The site on Mini-ribonuclease 3 from Bacillota poses a problem of mixed chemistry. Its helices present aliphatic and aromatic side chains among acidic and basic ones, so a binder has to cover nonpolar surface without leaving the neighbouring charges buried and unpaired. The binder here is a 123-residue nanobody. All structures and binding outcomes are computed predictions, with no measurements behind them.

Target sequence: METRMIPPLALAYIGDSVYELYIREKLLLSGVTNVRRLHGKAVGYVKAKAQAEGLRRIMDILTEEELNVVKRGRNAKSYTVPKNADVQDYRHATGLEALIGYLYLKGDTDRLMFLMEQLISNIDDEKKGE

Starting nanobody: QVKLEESGGGSVQAGGSLRLSCAASGHTISTVTMGWFRQVPGKEREGVARISTKDGSTWYADSVRDRFTISQDNAKNTVYLQMNSLKLEDTAIYYCTLAVRPSPYSLVPYYVWGQGTQVTVSS

The two are predicted to dock like this:
Amino acid sequence: METRMIPPLALAYIGDSVYELYIREKLLLSGVTNVRRLHGKAVGYVKAKAQAEGLRRIMDILTEEELNVVKRGRNAKSYTVPKNADVQDYRHATGLEALIGYLYLKGDTDRLMFLMEQLISNIDDEKKGE
Amino acid sequence: QVKLEESGGGSVQAGGSLRLSCAASGHTISTVTMGWFRQVPGKEREGVARISTKDGSTWYADSVRDRFTISQDNAKNTVYLQMNSLKLEDTAIYYCTLAVRPSPYSLVPYYVWGQGTQVTVSS
């Protein structure tokens, strides 16, 4: 199946899981080993506002192809918006997750890692906050 | 065993320029992400610039965009950070980093860090 033909909400569905796995693994490897703390810290990185801020950090380095995927994800209609979520943050987060899902399914793992590493900062300091 | 050696740090007046170098040994840089972080004592480290040596893609923090340029010389196994129009707030310890995926299936890199080189900008 050609990844460009996959609907953007389906790409975001995959990308949500990929990004969560990435965040959980980074936190674990940084020294956060208590599962309750791991969950609490991971939520802070994967929530819509954090993802929208992360997307902003990388917008200028996206290729035309990648930007198109982000725009498709941002413009996709969602029938469910989380309570207390800013609609624009949610749409930007869906755009980011669509991009992550796209690169993952396409097999561009080096590009995916390069971009995901720019989405976050200071993750190595999370063990100090225990 | 991978080792990173930074050089080119020092003192400079505001508005001046410095060029940092980072030579890698024990690993070829042709298929990795390399970059620079900086840290002001007592504050968190922040990413400054990164380069994917495989395809030349770069990233810059907003605070240094248009002033700093990261580049590579694979023949010398070295990356550079050209720092122009330096400001007082650029004063920090600059660390070279090398990020390697431990397997083709890993999304989380393993990082190697240099010892750091001091950059001091004065008015």

Numbering runs sequentially along each chain and follows no antibody scheme. Each step makes replacements in the template, the best design so far, and is compared with it.

## Step 1: CDR2 and CDR3

In the p.Arg50Thr/p.Ser52Ile/p.Arg101Gln variant, predicted recognition of the target is poorer. Binder Arg50 hydrogen-bonds to target Gln118, whereas Thr50 rests on Phe114; binder Ile52 adds contact with target Arg111. Binder Gln101 keeps target Met113 but loses Thr109 and the salt bridge to Asp110. The lost polar pairings may outweigh the new packing, though no replacement is isolated.

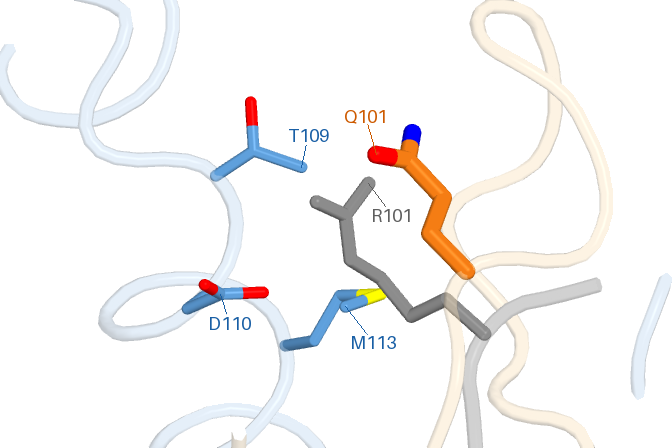
Replacement p.Arg101Gln beside target Thr109, Asp110 and Met113, with the old side chain gray, the new one orange and target residues blue. In every panel, a dashed line is a polar contact in that particular model; the description keeps to bonds found in a majority of the models.

## Step 2: position 59

The entry for p.Trp59His reads strongly unfavorable for predicted binding. Binder Trp59 lies against target Ile61 and Gln118, while the variant cannot be placed reliably. The smaller, more polar imidazole probably cannot cover the surface that the indole does.

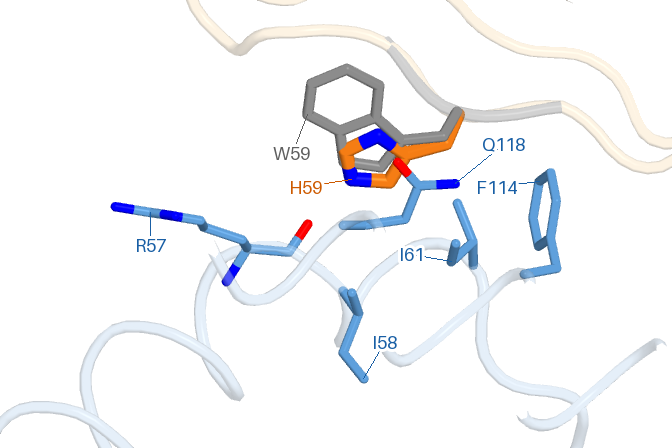
Replacement p.Trp59His, laid onto the template's pose, near target Arg57, Ile61 and Gln118.

## Step 3: position 107

With p.Leu107Thr, predicted binding goes down sharply. Binder Leu107, in CDR3, nestles against target Leu112 and Met116; with threonine, no dependable pose emerges. A shorter side chain bearing a hydroxyl seems poorly matched to these nonpolar partners.

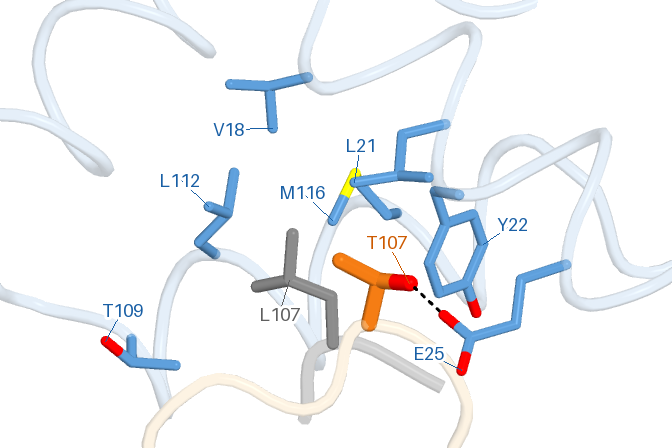
Replacement p.Leu107Thr among target Val18, Tyr22, Leu112 and Met116.

## Step 4: position 107

Mutant p.Leu107Pro is classed as strongly affinity-reducing in the prediction. The binder's placement is again uncertain. Proline lacks leucine's reach toward target Leu112 and Met116 and also constrains the loop backbone, and either could contribute.

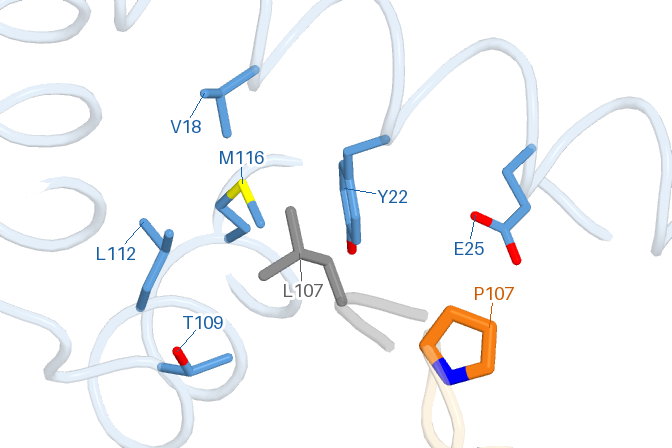
Replacement p.Leu107Pro, laid onto the template's pose, near target Tyr22, Leu112 and Met116.

## Step 5: positions 101 and 107

With p.Arg101His/p.Leu107Met, the modelled complex seems more loosely bound. Binder His101 retains target Met113 but gives up Thr109 and the Asp110 salt bridge. Binder Met107 keeps target Leu112 and trades Met116 for Val18 and Met113. The pose shifts, pairing framework Asp62 and Arg65 with target Arg56 and Asp60 respectively, while binder Pro109 leaves target Met113. The new salt bridges apparently do not offset the losses.

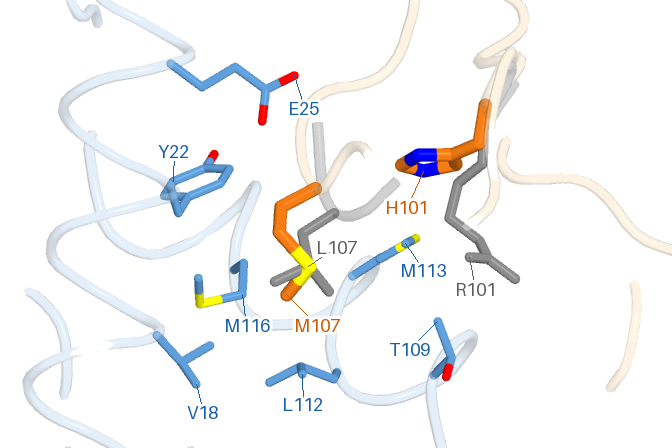
Replacements p.Arg101His/p.Leu107Met with target Val18, Thr109, Leu112, Met113 and Met116.

## Step 6: CDR2 and CDR3

In the p.Ile51Leu/p.Thr58Ile/p.Leu107Ser variant, computed recognition is far poorer. No trustworthy pose results. In the template, binder Ile51 only grazes target Phe114, as binder Thr58 does target Ile61 and Phe114. Putting a small polar residue at binder position 107 is the likeliest cause, given step 3, but the other replacements may contribute.

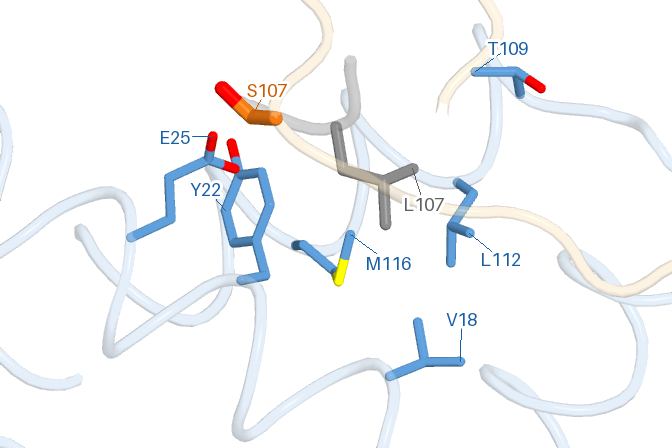
Replacement p.Leu107Ser near target Tyr22, Leu112 and Met116.

## Step 7: positions 101 and 107

For p.Arg101His/p.Leu107Phe, the predicted effect on binding is unfavorable. Binder Phe107 keeps target Leu112 and Met116 and adds Val18, Tyr22, Tyr104 and Met113. The other contact changes match step 5, including the lost salt bridge to target Asp110. The shared His101 may be the liability, or the phenyl ring may fit awkwardly despite touching more surface.

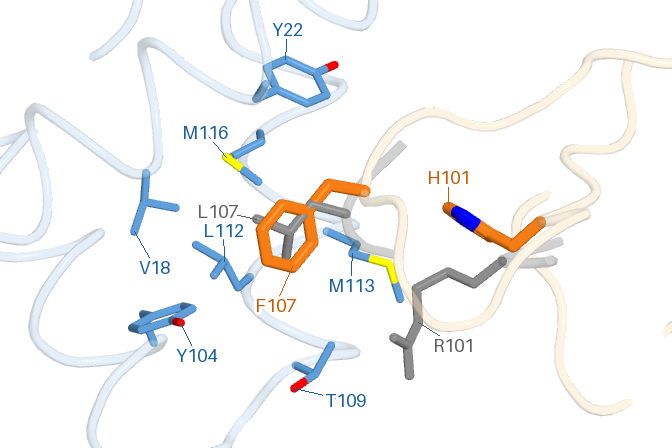
Replacements p.Arg101His/p.Leu107Phe with target Val18, Tyr22, Tyr104, Leu112 and Met113.

## Step 8: position 52

What happens with p.Ser52Leu is that predicted binding goes up. Binder Ser52 touches target Phe114, and leucine extends that contact to Asp110 and Arg111. The added coverage plausibly helps in this setting, even though binder Arg101 loses its salt bridge to target Asp110. This variant replaces the starting design as the template.

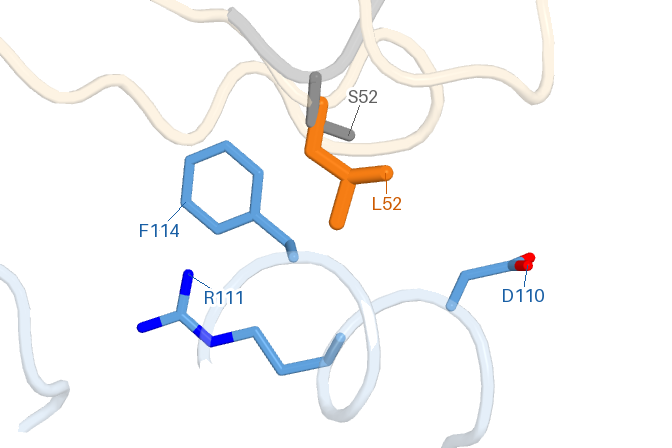
Replacement p.Ser52Leu beside target Asp110, Arg111 and Phe114.

## Step 9: positions 107 and 108

Mutant p.Leu107Asp/p.Val108His is predicted to be strongly affinity-reducing. In this template, binder Leu107 leans on target Tyr22, and binder Val108 on target Tyr22, Glu25, Lys26 and Leu29. The variant has no reliable placement. Burying a carboxylate here would probably be costly, although histidine's share is unknown.

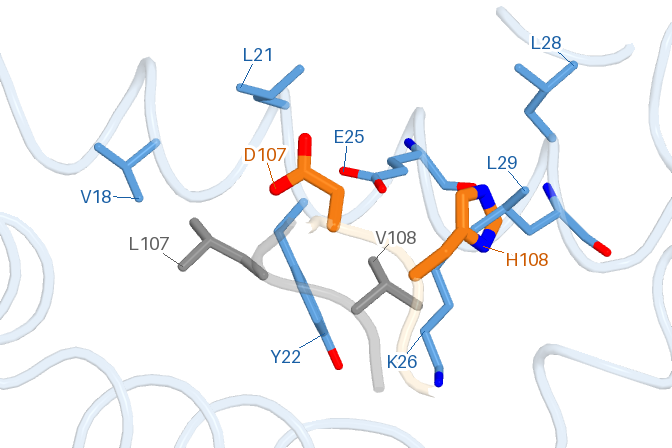
Replacements p.Leu107Asp/p.Val108His, laid onto the template's pose, near target Tyr22, Glu25, Lys26 and Leu29.

## Step 10: CDR1 and CDR3

With p.Thr33Ser/p.Tyr110Lys, the modelled complex seems more tightly bound. Binder residue 33 stays on target Phe114, and binder residue 110 has no lasting contact before or after. Elsewhere, binder Val32 gains target Asp110 and Met113. Binder Arg101 takes over from binder Lys54 in pairing with target Asp110 but leaves Thr109, and binder Arg50 loses its packing against target Gln118. The benefit appears indirect, and both replacements enter the template.

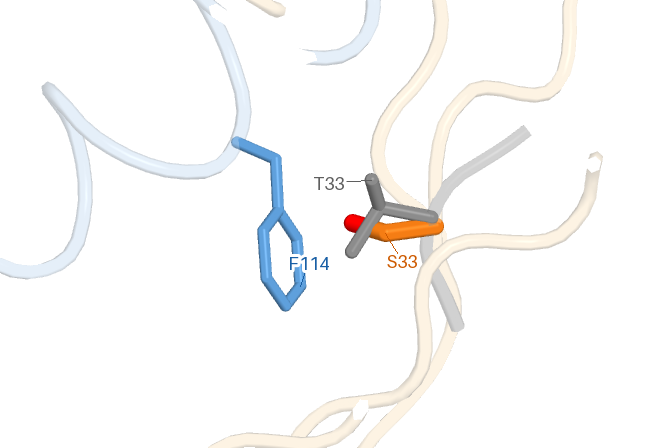
Replacement p.Thr33Ser beside target Phe114.

## Step 11: CDR1 and CDR2

In the p.Val32Tyr/p.Arg50Met/p.Ser57Met variant, predicted recognition is intact, at about the template's level. Binder Tyr32 adds target Phe114 to Asp110 and Met113, and binder Met50 settles on the same ring. Binder Met57 exchanges serine's hydrogen bond to target Arg111 for contact with Thr63, while binder Leu107 leaves target Tyr104 and Thr109. Gains and losses may cancel, and the template is unchanged.

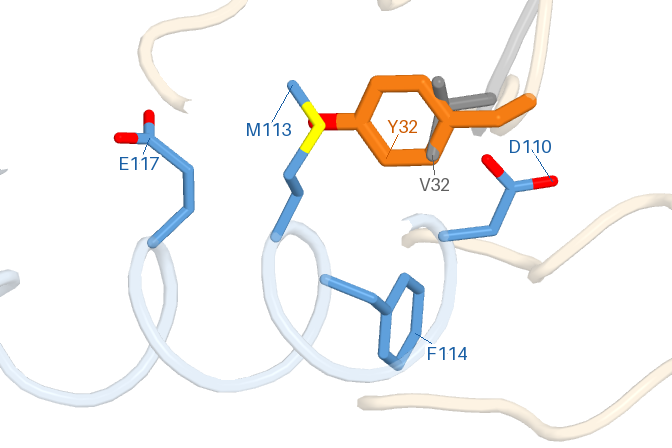
Replacement p.Val32Tyr near target Asp110, Met113 and Phe114.

## Step 12: CDR1 and CDR3

The entry for p.Val32Ala/p.Ser33Arg/p.Pro109Glu is unfavorable for computed binding. Binder Ala32 loses valine's contacts, while binder Arg33 and Arg50 form salt bridges to target Glu117. Binder Glu109 hydrogen-bonds to target Tyr22 and pairs with Lys26, but leaves Met113 and sits near the like-charged Glu117. Target Asp110 switches from binder Arg101 to Lys54. Repulsion and lost nonpolar packing may outweigh the new pairs.

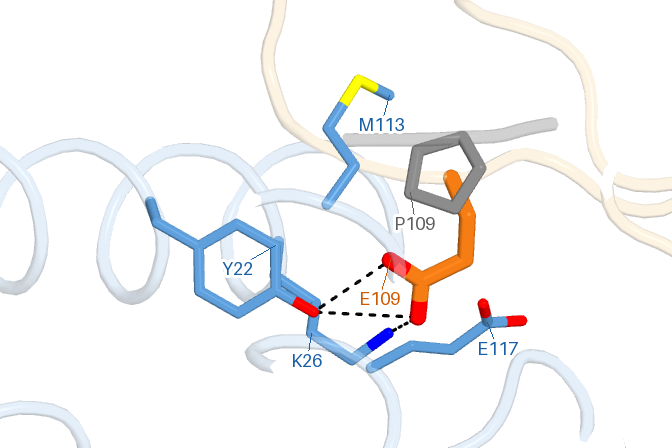
Replacement p.Pro109Glu among target Tyr22, Lys26, Met113 and Glu117.

## Step 13: position 53

With p.Thr53Ile, predicted binding more or less stays put. Neither side chain engages the target steadily, which probably explains the indifference. Target Thr109 merely passes from binder Leu107 to Arg101. The replacement is not kept.

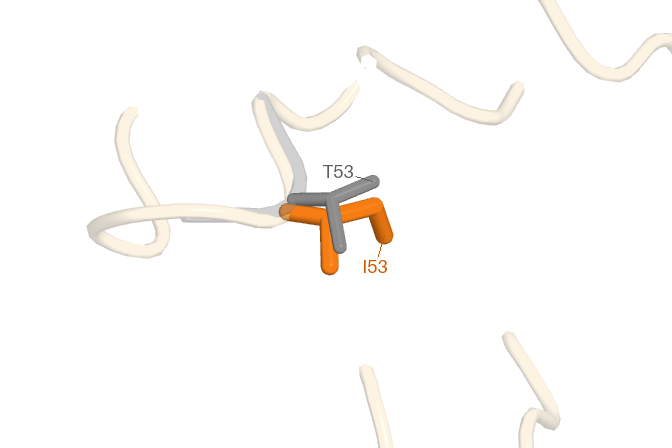
Replacement p.Thr53Ile, with no target residue close enough to draw.

## Step 14: positions 57 and 107

Mutant p.Ser57Gly/p.Leu107Met is classed as roughly affinity-neutral in the prediction. Binder Gly57 loses the hydrogen bond to target Arg111. Binder Leu107 contacts target Tyr104, Thr109, Leu112 and Met116, whereas methionine lies on target Leu21 and Tyr22, with a backbone hydrogen bond to Glu25. A flexible hydrophobic side chain seems able to find alternative partners. The template stands.

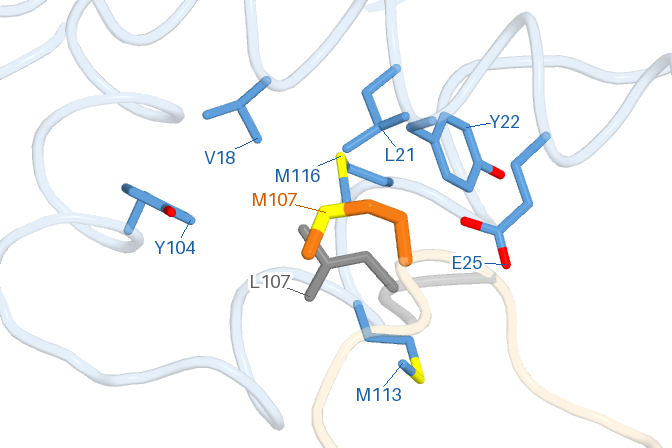
Replacement p.Leu107Met near target Leu21, Tyr22, Glu25 and Tyr104.

## Step 15: CDR2 and CDR3

With p.Arg50Leu/p.Leu52Val/p.Ser106Gly, the modelled complex seems much more loosely bound. Binder Leu50 and Val52 both touch target Phe114, but valine no longer reaches Asp110 or Arg111. Binder Gly106 loses serine's hydrogen bond to target Glu25 and may loosen CDR3. Although binder Leu107 gains target Leu21, Tyr22 and Glu25, binder Ser33, Lys54 and Trp59 lose target Phe114, Asp108 and Ile61 respectively. No single cause can be assigned.

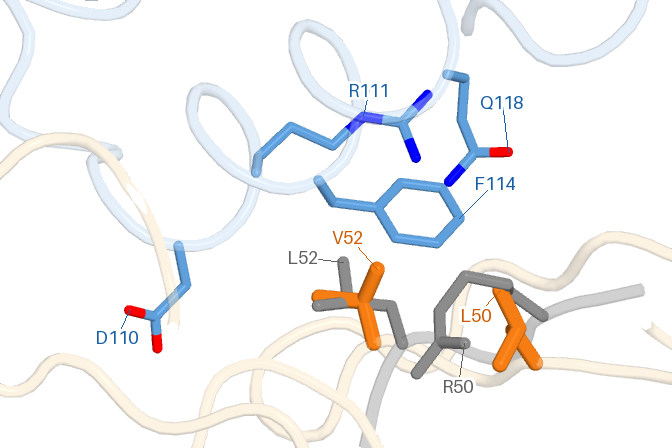
Replacements p.Arg50Leu/p.Leu52Val with target Asp110, Arg111, Phe114 and Gln118.

## Step 16: positions 55 and 109

For p.Asp55Tyr/p.Pro109Phe, the expected effect on binding is strongly unfavorable. Binder Tyr55 gains a hydrogen bond to target Asp108, and binder Phe109 keeps proline's partners, target Met113 and Glu117. However, binder Val32 loses target Asp110 and Met113, and binder Ser33 loses target Phe114. A bulky ring in place of proline may reshape CDR3 and displace CDR1, though neither replacement is tested alone.

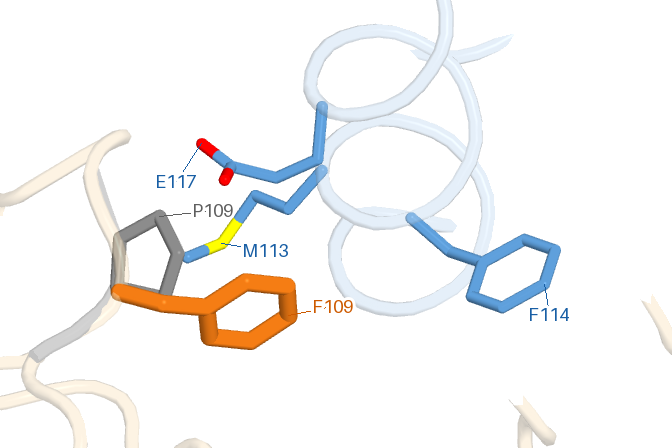
Replacement p.Pro109Phe beside target Met113, Phe114 and Glu117.

## Step 17: CDR2 and CDR3

The entry for p.Leu52Ser/p.Lys54Arg/p.Pro102Val is favorable for predicted binding. Binder residue 52 returns to serine, touching only target Phe114. Binder Lys54 pairs with target Asp108, whereas arginine both lies against and pairs with target Asp110. Binder residue 102 still has no stable contact. Binder Ser33 gains a hydrogen bond to target Glu117, and framework Phe37 and Glu44 reach target Ile123 and Asn122, while binder Val32, Leu107 and Val108 shed some packing. The new pairing and framework contacts may together explain the gain. All three replacements are kept.

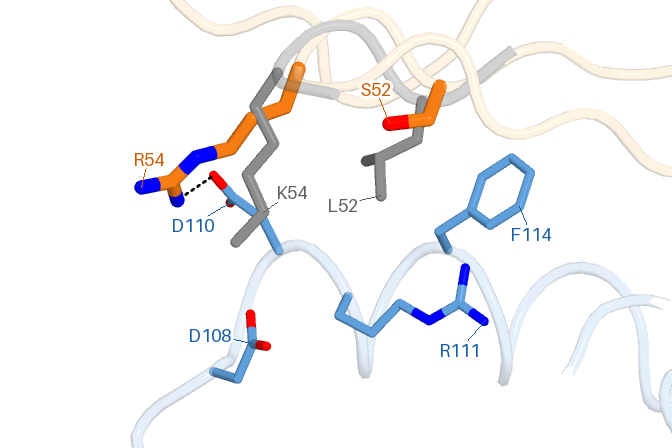
Replacements p.Leu52Ser/p.Lys54Arg with target Asp108, Asp110, Arg111 and Phe114.

## The resulting design

The step 17 variant is the overall best, with far better predicted binding than the start. Its net changes are p.Thr33Ser/p.Lys54Arg/p.Pro102Val/p.Tyr110Lys.

Final sequence: QVKLEESGGGSVQAGGSLRLSCAASGHTISTVSMGWFRQVPGKEREGVARISTRDGSTWYADSVRDRFTISQDNAKNTVYLQMNSLKLEDTAIYYCTLAVRVSPYSLVPKYVWGQGTQVTVSS

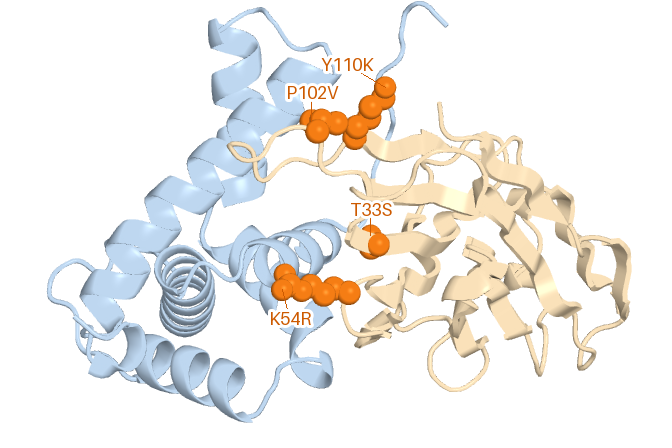
The whole final complex, with the target pale blue, the binder pale orange and side chains that differ from the start as orange spheres.

## What this target wants

The predictions favor hydrophobic anchors, most clearly binder Trp59 against target Arg57, Ile61 and Gln118, and binder Leu107 against target Thr109, Leu112, Met113 and Met116. Methionine at binder position 107 is tolerated in one combination. Compact nonpolar neighbours extend this patch, with binder Val108 on target Tyr22, Glu25 and Lys26, and binder Pro109 on target Met113.

Around the anchors, the favored design matches polar groups, though the evidence comes mostly from combined replacements. Binder Arg54 and Arg101 pair with target Asp110, binder Arg50 and Ser33 engage target Glu117, and binder Ser106 hydrogen-bonds to target Glu25. Binder position 52 meets target Phe114 with serine or leucine, depending on its neighbours. The framework adds salt bridges to target Arg56 and Asp60 and aromatic contacts with Ile123, none tested directly.

The predictions argue against histidine at binder position 59 and against polar, charged or proline residues at 107. Combinations that remove binder Arg101 or Ser106, or put an acidic or bulky side chain at 109, also fare worse. They favor keeping the anchors and their surrounding polar pairs over simply adding contacts.